# Fitting a nanobody to a fibronectin type-III domain

How do you cover a protein surface where hydrophobic side chains sit among hydroxyls, amides and charges? Burying nonpolar groups is generally favorable, but polar groups that lose their water need new partners. This site on a fibronectin type-III domain-containing protein from Entelegynae poses that problem across several strands and the loops beside them.

Target sequence: MNNSQLFKGLVTSFADPFVVGVPGEPHSCQVTNRTSDCIYLDCESGEDGGLQQIFQLEVMSTDSDKFIANLTSRSSPNFIVCSLPPKESFILVVYAVNSKGRSKQVALHSSTLAGPAKEKGMFKSYDLIFFI

Starting nanobody (VHH) sequence: QVQLVESGGGLVQAGGSLRLSCAASGFLSGISFMHWYRQAPGKEREWVAAIDTGTGITHYADSVKGRFTISRDNAKNTVYLQMNSLKPEDTAVYYCNVFNVPDYGKPSSYWGQGTQVTVSA

In silico complex, binder last:
Amino acid sequence: MNNSQLFKGLVTSFADPFVVGVPGEPHSCQVTNRTSDCIYLDCESGEDGGLQQIFQLEVMSTDSDKFIANLTSRSSPNFIVCSLPPKESFILVVYAVNSKGRSKQVALHSSTLAGPAKEKGMFKSYDLIFFI
Amino acid sequence: QVQLVESGGGLVQAGGSLRLSCAASGFLSGISFMHWYRQAPGKEREWVAAIDTGTGITHYADSVKGRFTISRDNAKNTVYLQMNSLKPEDTAVYYCNVFNVPDYGKPSSYWGQGTQVTVSA
């Protein structure tokens, strides 16, 4: 703004210390891995709005219409959410938060894989563990 | 207010095909996902397929992958479930669902009334 007479050399902070905003939304989100009980989500952060931001992941089961989990990451919009039921559909909602407020939210669909066959006879994993 | 109307159900022989439709009315800002679910007698409701309404990316339950195809009509607000190689275990009431994720605020879920699919041996 007032750069018309700037000397080559000194450059001060460009942000007005009293002009802050909510964060920009995370973007370029991708589910990078899925198992029978975990989903891995990686996003890129948006602008922080001039304040320290954190990231929230909300996981909702579309099968049960239930809120499943709310995870916080203080450094980056990357999450591993586990202890999920297998063979189930989820919506992953991600947003950023700073002391001014929160960003728009972005959402992805994902699902957990089928686990090993759930009937005991087919897998009998406790028998294998017993001998190992 | 969002209304979903399923159609296309019926009786079909094993190995046959059916195409379900779900027409949505009452548009939602920020609509993200449309789903097909099914519920067989005595069983829990089971997710079948999903489509992201913005990107067109599709997702399928393992039990139907390769046999069912979800698609969206470019004209708008209607999704289809093409069901091929039907088996008796596909017998169920099929429900359409919209899971809306607005820019801000709480996601919401809307359901149709269901359409019966019966696959005879």

Every structure and outcome here is computed, and none comes from a binding measurement. Residues are numbered sequentially along each chain, without an antibody numbering scheme.

In the starting model, the binder's F33, F99 and V101 cover a patch that includes target M60, I91, V93 and A107. The binder's framework also takes part: Y37 hydrogen-bonds to target T62 and D63, and W47 lies against target S89, H109 and S111. Each step below modifies the parent, meaning the best design so far, and is compared with it.

## CDR3 and the hydrophobic patch

Step 1 is Y104E, at a CDR3 tyrosine that rests against target S103 and K104. Predicted binding is weaker, so the parent stays. The glutamate only grazes target R102 and Q105. An acid might seem suited to a loop bearing arginine and lysine, but any attraction apparently fails to repay the lost ring packing.

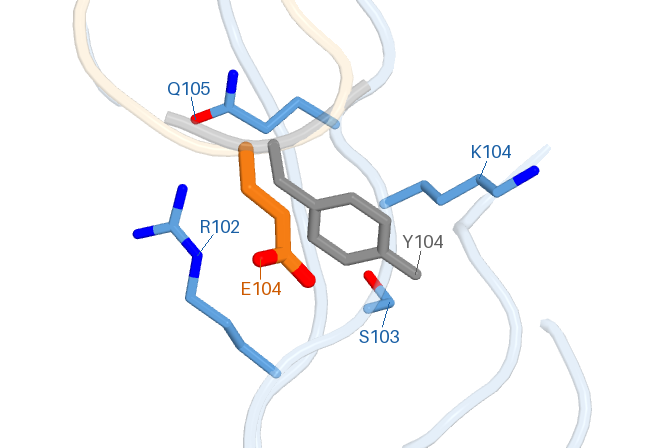
Y104E beside target R102, S103, K104 and Q105, with the old side chain in gray, the new one in orange and target residues in blue. These views use one predicted model apiece and draw its polar contacts as dashes; some don't hold up in repeat predictions, and the text doesn't count them.

Step 2, F33Y, adds a hydroxyl to the CDR1 ring that contacts target I91, A107, L108 and H109. The variant ranks far lower and is dropped. It has no reliable modelled pose, so its contacts cannot explain the result. One possibility is that this largely nonpolar spot offers the hydroxyl neither room nor a partner.

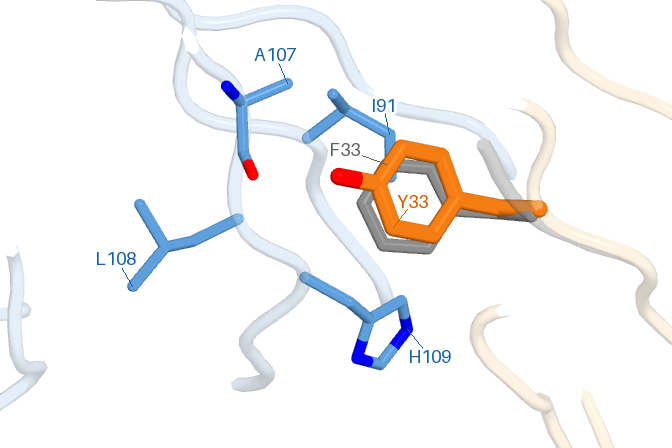
F33Y overlaid on the parent's pose, with target I91, A107, L108 and H109.

Step 3 combines Y104S and P107D in CDR3, where the tyrosine meets target S103 and K104 and the proline meets target M60. The pair is predicted to destabilize the complex greatly and is discarded. The binder can no longer be placed with confidence. Both edits trade a ring for a small polar group, which could cost packing at either position.

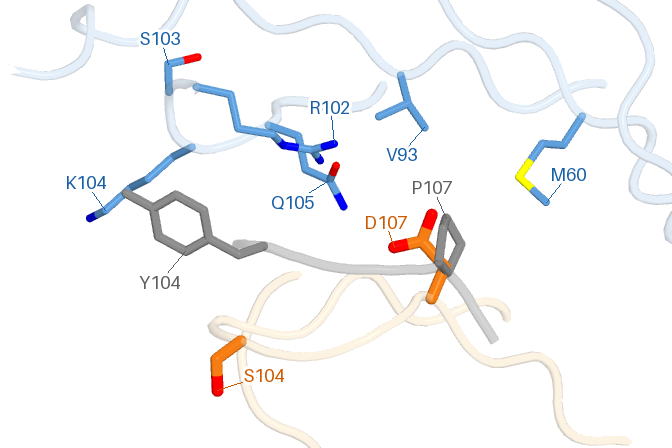
Y104S and P107D superimposed on the parent's pose, near target M60, V93, S103 and K104.

Step 4 makes P102H and G105V, at two CDR3 residues whose backbones hydrogen-bond to target Q105. The modelled interface deteriorates sharply, and neither edit is kept. No dependable pose emerges. Proline restricts the backbone while glycine permits unusual turns, so either replacement may disturb the loop shape that presents those bonds.

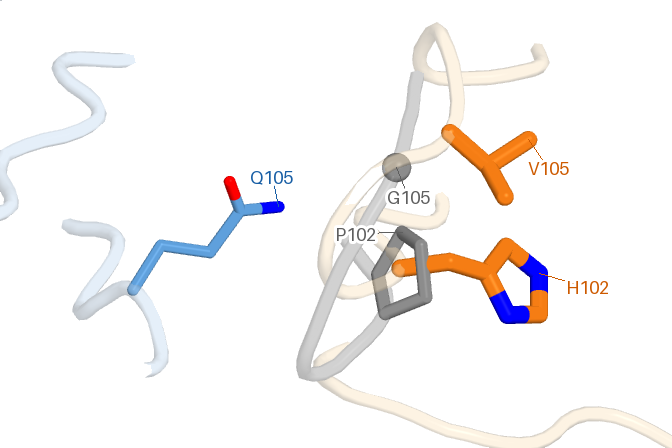
P102H and G105V with target Q105.

Step 5, V101I, enlarges a CDR3 side chain that touches target V93, Q105 and A107. The ranking is essentially unchanged, and the parent keeps its valine. Isoleucine contacts target I91 and A107, suggesting that it exchanges one set of packing partners for a comparable one.

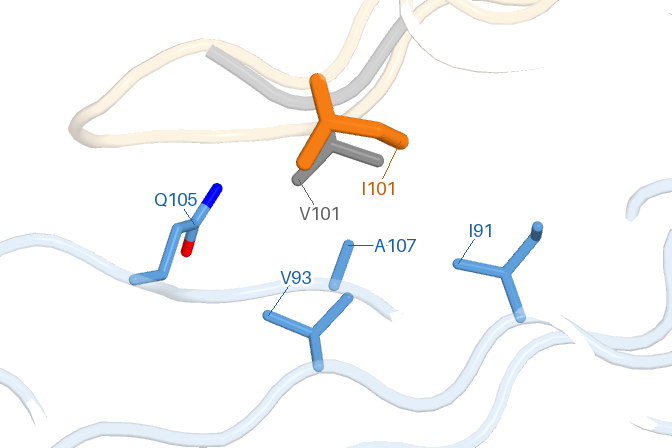
V101I among target I91, V93, Q105 and A107.

Step 6 pairs D103S with G105P. Binder D103 lies against target K104 and makes a backbone-to-backbone hydrogen bond with target Q105, which also bonds to the backbone of binder G105. Predicted binding is much weaker, leaving the parent in place. The variant's position on the target is uncertain. Proline lacks a backbone NH and cannot adopt many glycine conformations, making it a plausible cause, though the serine may contribute.

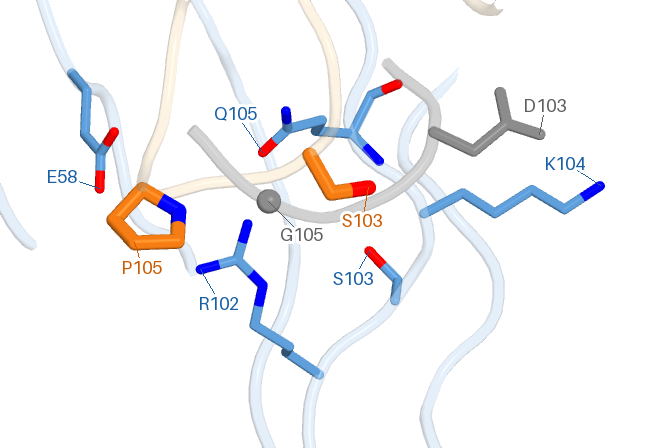
D103S and G105P laid onto the parent's pose, with target E58, S103, K104 and Q105.

## CDR2, CDR1 and their neighbors

Step 7 introduces D52E and G54R in CDR2, where neither original residue has a consistent target contact. This design ranks higher and becomes the parent, carrying both edits. Binder E52 just brushes target L108, and R54 finds no regular partner. Such sparse contacts do not explain the gain, and this step cannot assign it to either edit.

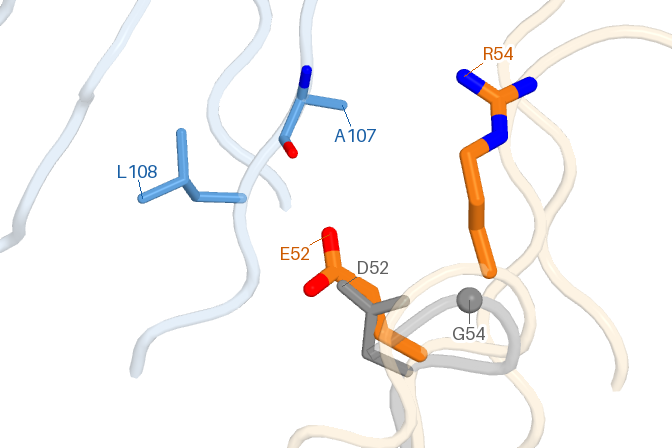
D52E and G54R with target A107 and L108.

Step 8 makes H35P in CDR1 and Y104F in CDR3. The histidine sits against target T62, and the tyrosine against target S103 and K104. The modelled interface deteriorates badly, so both edits are dropped. Binder F104 retains the tyrosine's contacts, whereas P35 has no lasting contact. Elsewhere, binder Y37 gains a hydrogen bond to target S89, and binder I31 loses the contact with target V106 that it has in the parent. Proline is the likelier culprit, since it can distort the local backbone, but neither edit is tested alone.

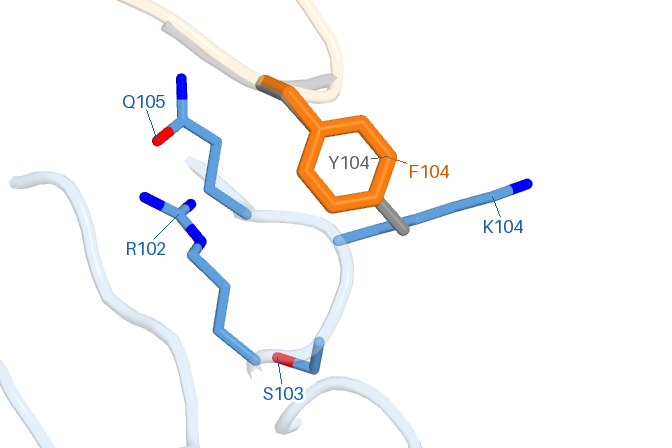
Y104F beside target R102, S103, K104 and Q105.

Step 9, F33T, replaces the ring that covers target I91, A107, L108 and H109. The edit is predicted to destabilize the complex severely and is not retained. The binder adopts a different pose, with the threonine making no persistent contact. A short polar side chain probably cannot span the surface that phenylalanine covers.

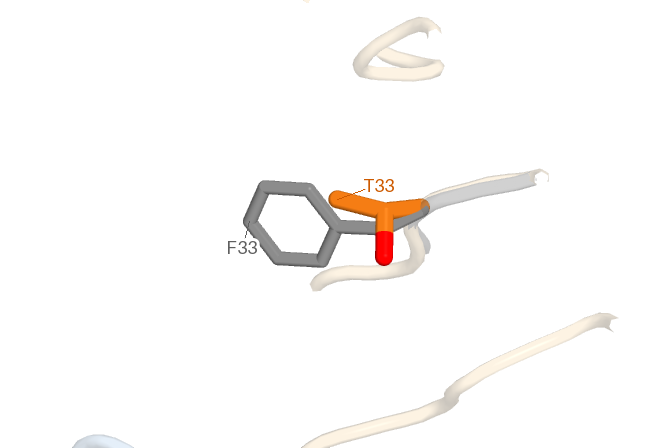
F33T with the parent binder laid onto the new pose and no target residue close enough to draw.

Step 10 is E52Y, at the CDR2 glutamate that lightly touches target L108. Predicted binding becomes far weaker, and the glutamate stays. There is no trustworthy pose to inspect. A bulky ring may crowd this edge of the interface or the binder's own loops, even though the residue it replaces makes little contact.

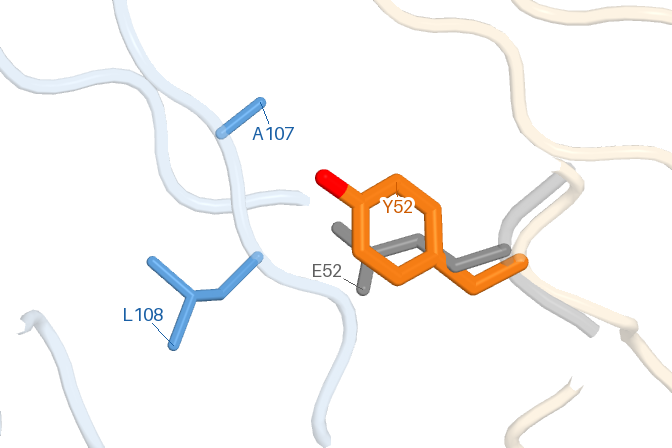
E52Y near target A107 and L108.

Step 11, H35Q, changes the CDR1 histidine that rests on target T62. The modelled interface improves, and the edit enters the parent. Glutamine preserves that packing and adds hydrogen bonds to target S89 and H109. Its flexible amide can both donate and accept hydrogen bonds, which likely suits this polar cluster better than either a histidine ring or a proline.

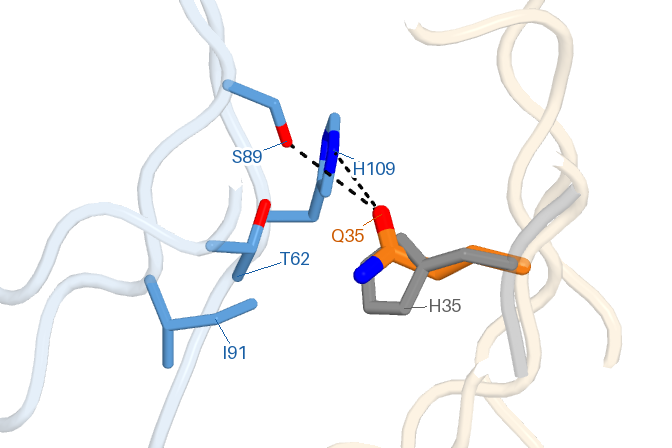
H35Q among target T62, S89, I91 and H109.

## The aromatic center and its rim

Step 12 combines F33P and Y104V. The phenylalanine contacts target I91, A107, L108 and H109, and the tyrosine contacts target S103 and K104. The variant ranks much lower and is set aside. The model cannot settle on a binding arrangement. Losing two broad rings is a reasonable explanation, with backbone strain from proline another possibility.

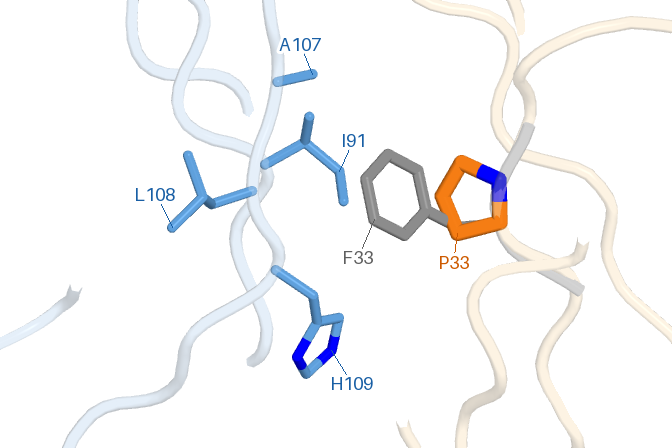
F33P overlaid on the parent's pose, with target I91, A107, L108 and H109.

Step 13 makes F33W and F99R. Binder F33 covers target I91 and A107 through H109, while F99 in CDR3 covers target M60, T62 and I91. Together the edits are predicted to destabilize the complex strongly, and the parent stands. Of those partners, tryptophan keeps only target H109 and arginine only target T62. Binder Q35 also loses its hydrogen bonds to target S89 and H109, and binder Y37 loses one to target T62. Extra bulk, a charge over the hydrophobic patch, or both may pull the neighboring polar groups out of alignment.

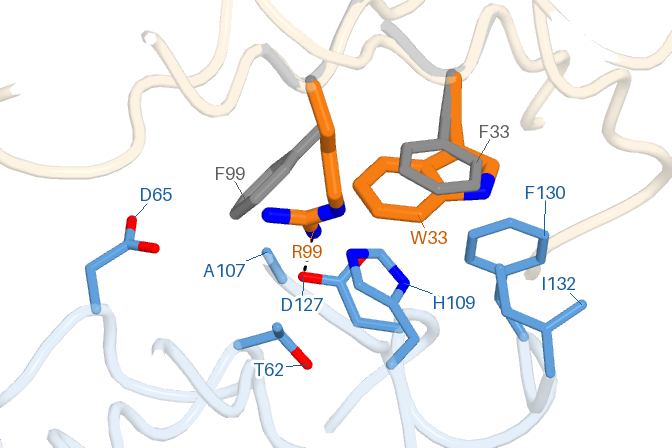
F33W and F99R with the parent binder laid onto the new pose, showing target residues including T62, D65, A107 and H109.

Step 14 pairs F33L with D103G. The ring lies on target I91, A107, L108 and H109, while the aspartate touches target K104 and shares a backbone hydrogen bond with target Q105. Predicted binding is much weaker, and neither edit carries forward. The pose is too uncertain to read. Leucine may lack the flat shape this patch favors, and glycine may loosen CDR3, but their effects cannot be separated.

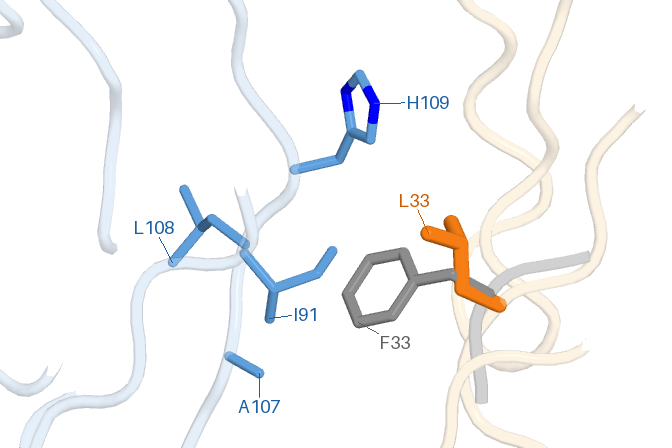
F33L superimposed on the parent's pose, with target I91, A107, L108 and H109.

Step 15 makes I31N in CDR1 and E52D in CDR2. In this parent, binder I31 leans on target V106 and E52 has no sustained contact. The variant ranks higher, and both edits are kept. Binder N31 and D52 each make only glancing contact with target A107, so the contacts leave the gain unexplained. A polar residue may simply suit position 31 if it is partly exposed to water, although the shorter acid at 52 could also matter.

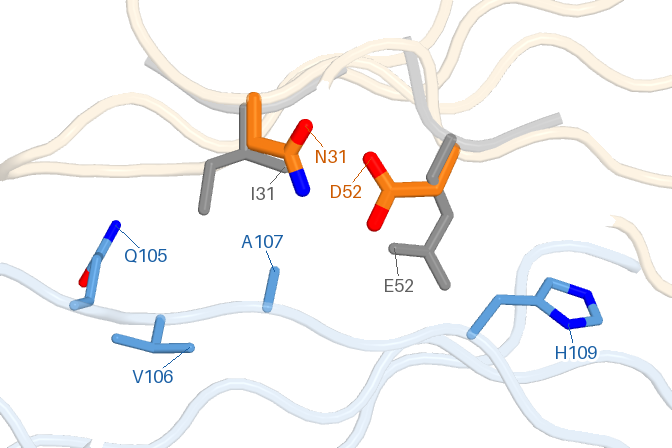
I31N and E52D near target Q105, V106, A107 and H109.

## The whole interface

The best design overall is the one from step 15: QVQLVESGGGLVQAGGSLRLSCAASGFLSGNSFMQWYRQAPGKEREWVAAIDTRTGITHYADSVKGRFTISRDNAKNTVYLQMNSLKPEDTAVYYCNVFNVPDYGKPSSYWGQGTQVTVSA

It ranks far higher than the start, and its interface is predicted with confidence. Its net edits are I31N, H35Q and G54R, since position 52 has returned to aspartate. The model retains the starting contacts, and binder Q35 now hydrogen-bonds to target T62, S89 and H109. Binder S109 and W111 also hydrogen-bond to target D65. One possible liability is binder K65, which sits near the similarly charged target R34.

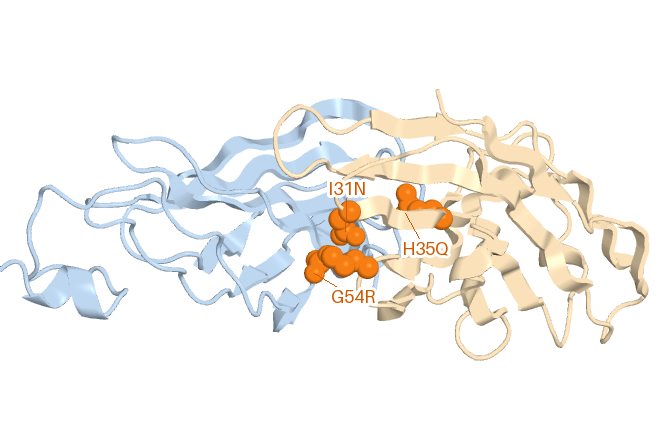
The final complex, with the target in pale blue, the binder in pale orange and side chains that differ from the start as orange spheres.

## What this target wants from a binder

The predictions favor a hydrophobic center, with binder F33 over target I91 and A107 through H109, and binder F99 over target M60, T62 and I91. The evidence is clearest at position 33, where tyrosine and threonine each rank far lower as single edits. Position 99 is changed only alongside another edit. Binder position 101 accepts valine or isoleucine about equally.

Beside that center, the models favor hydrogen-bonding side chains, especially glutamine at binder position 35. Framework Y37 and W47 supply further contacts, though neither is varied. In CDR3, the favored designs preserve P102, D103 and G105, whose backbones engage target Q105, along with the packing rings of Y104 and P107. At the rim they carry polar N31, D52 and R54, whose individual contributions remain unresolved.

The predictions argue against replacing binder F33, putting glutamate at 104 or placing tyrosine at 52. More tentatively, because the evidence comes from paired edits, they also disfavor new prolines in the contacting segments, changes to the CDR3 turn and charges over the hydrophobic patch.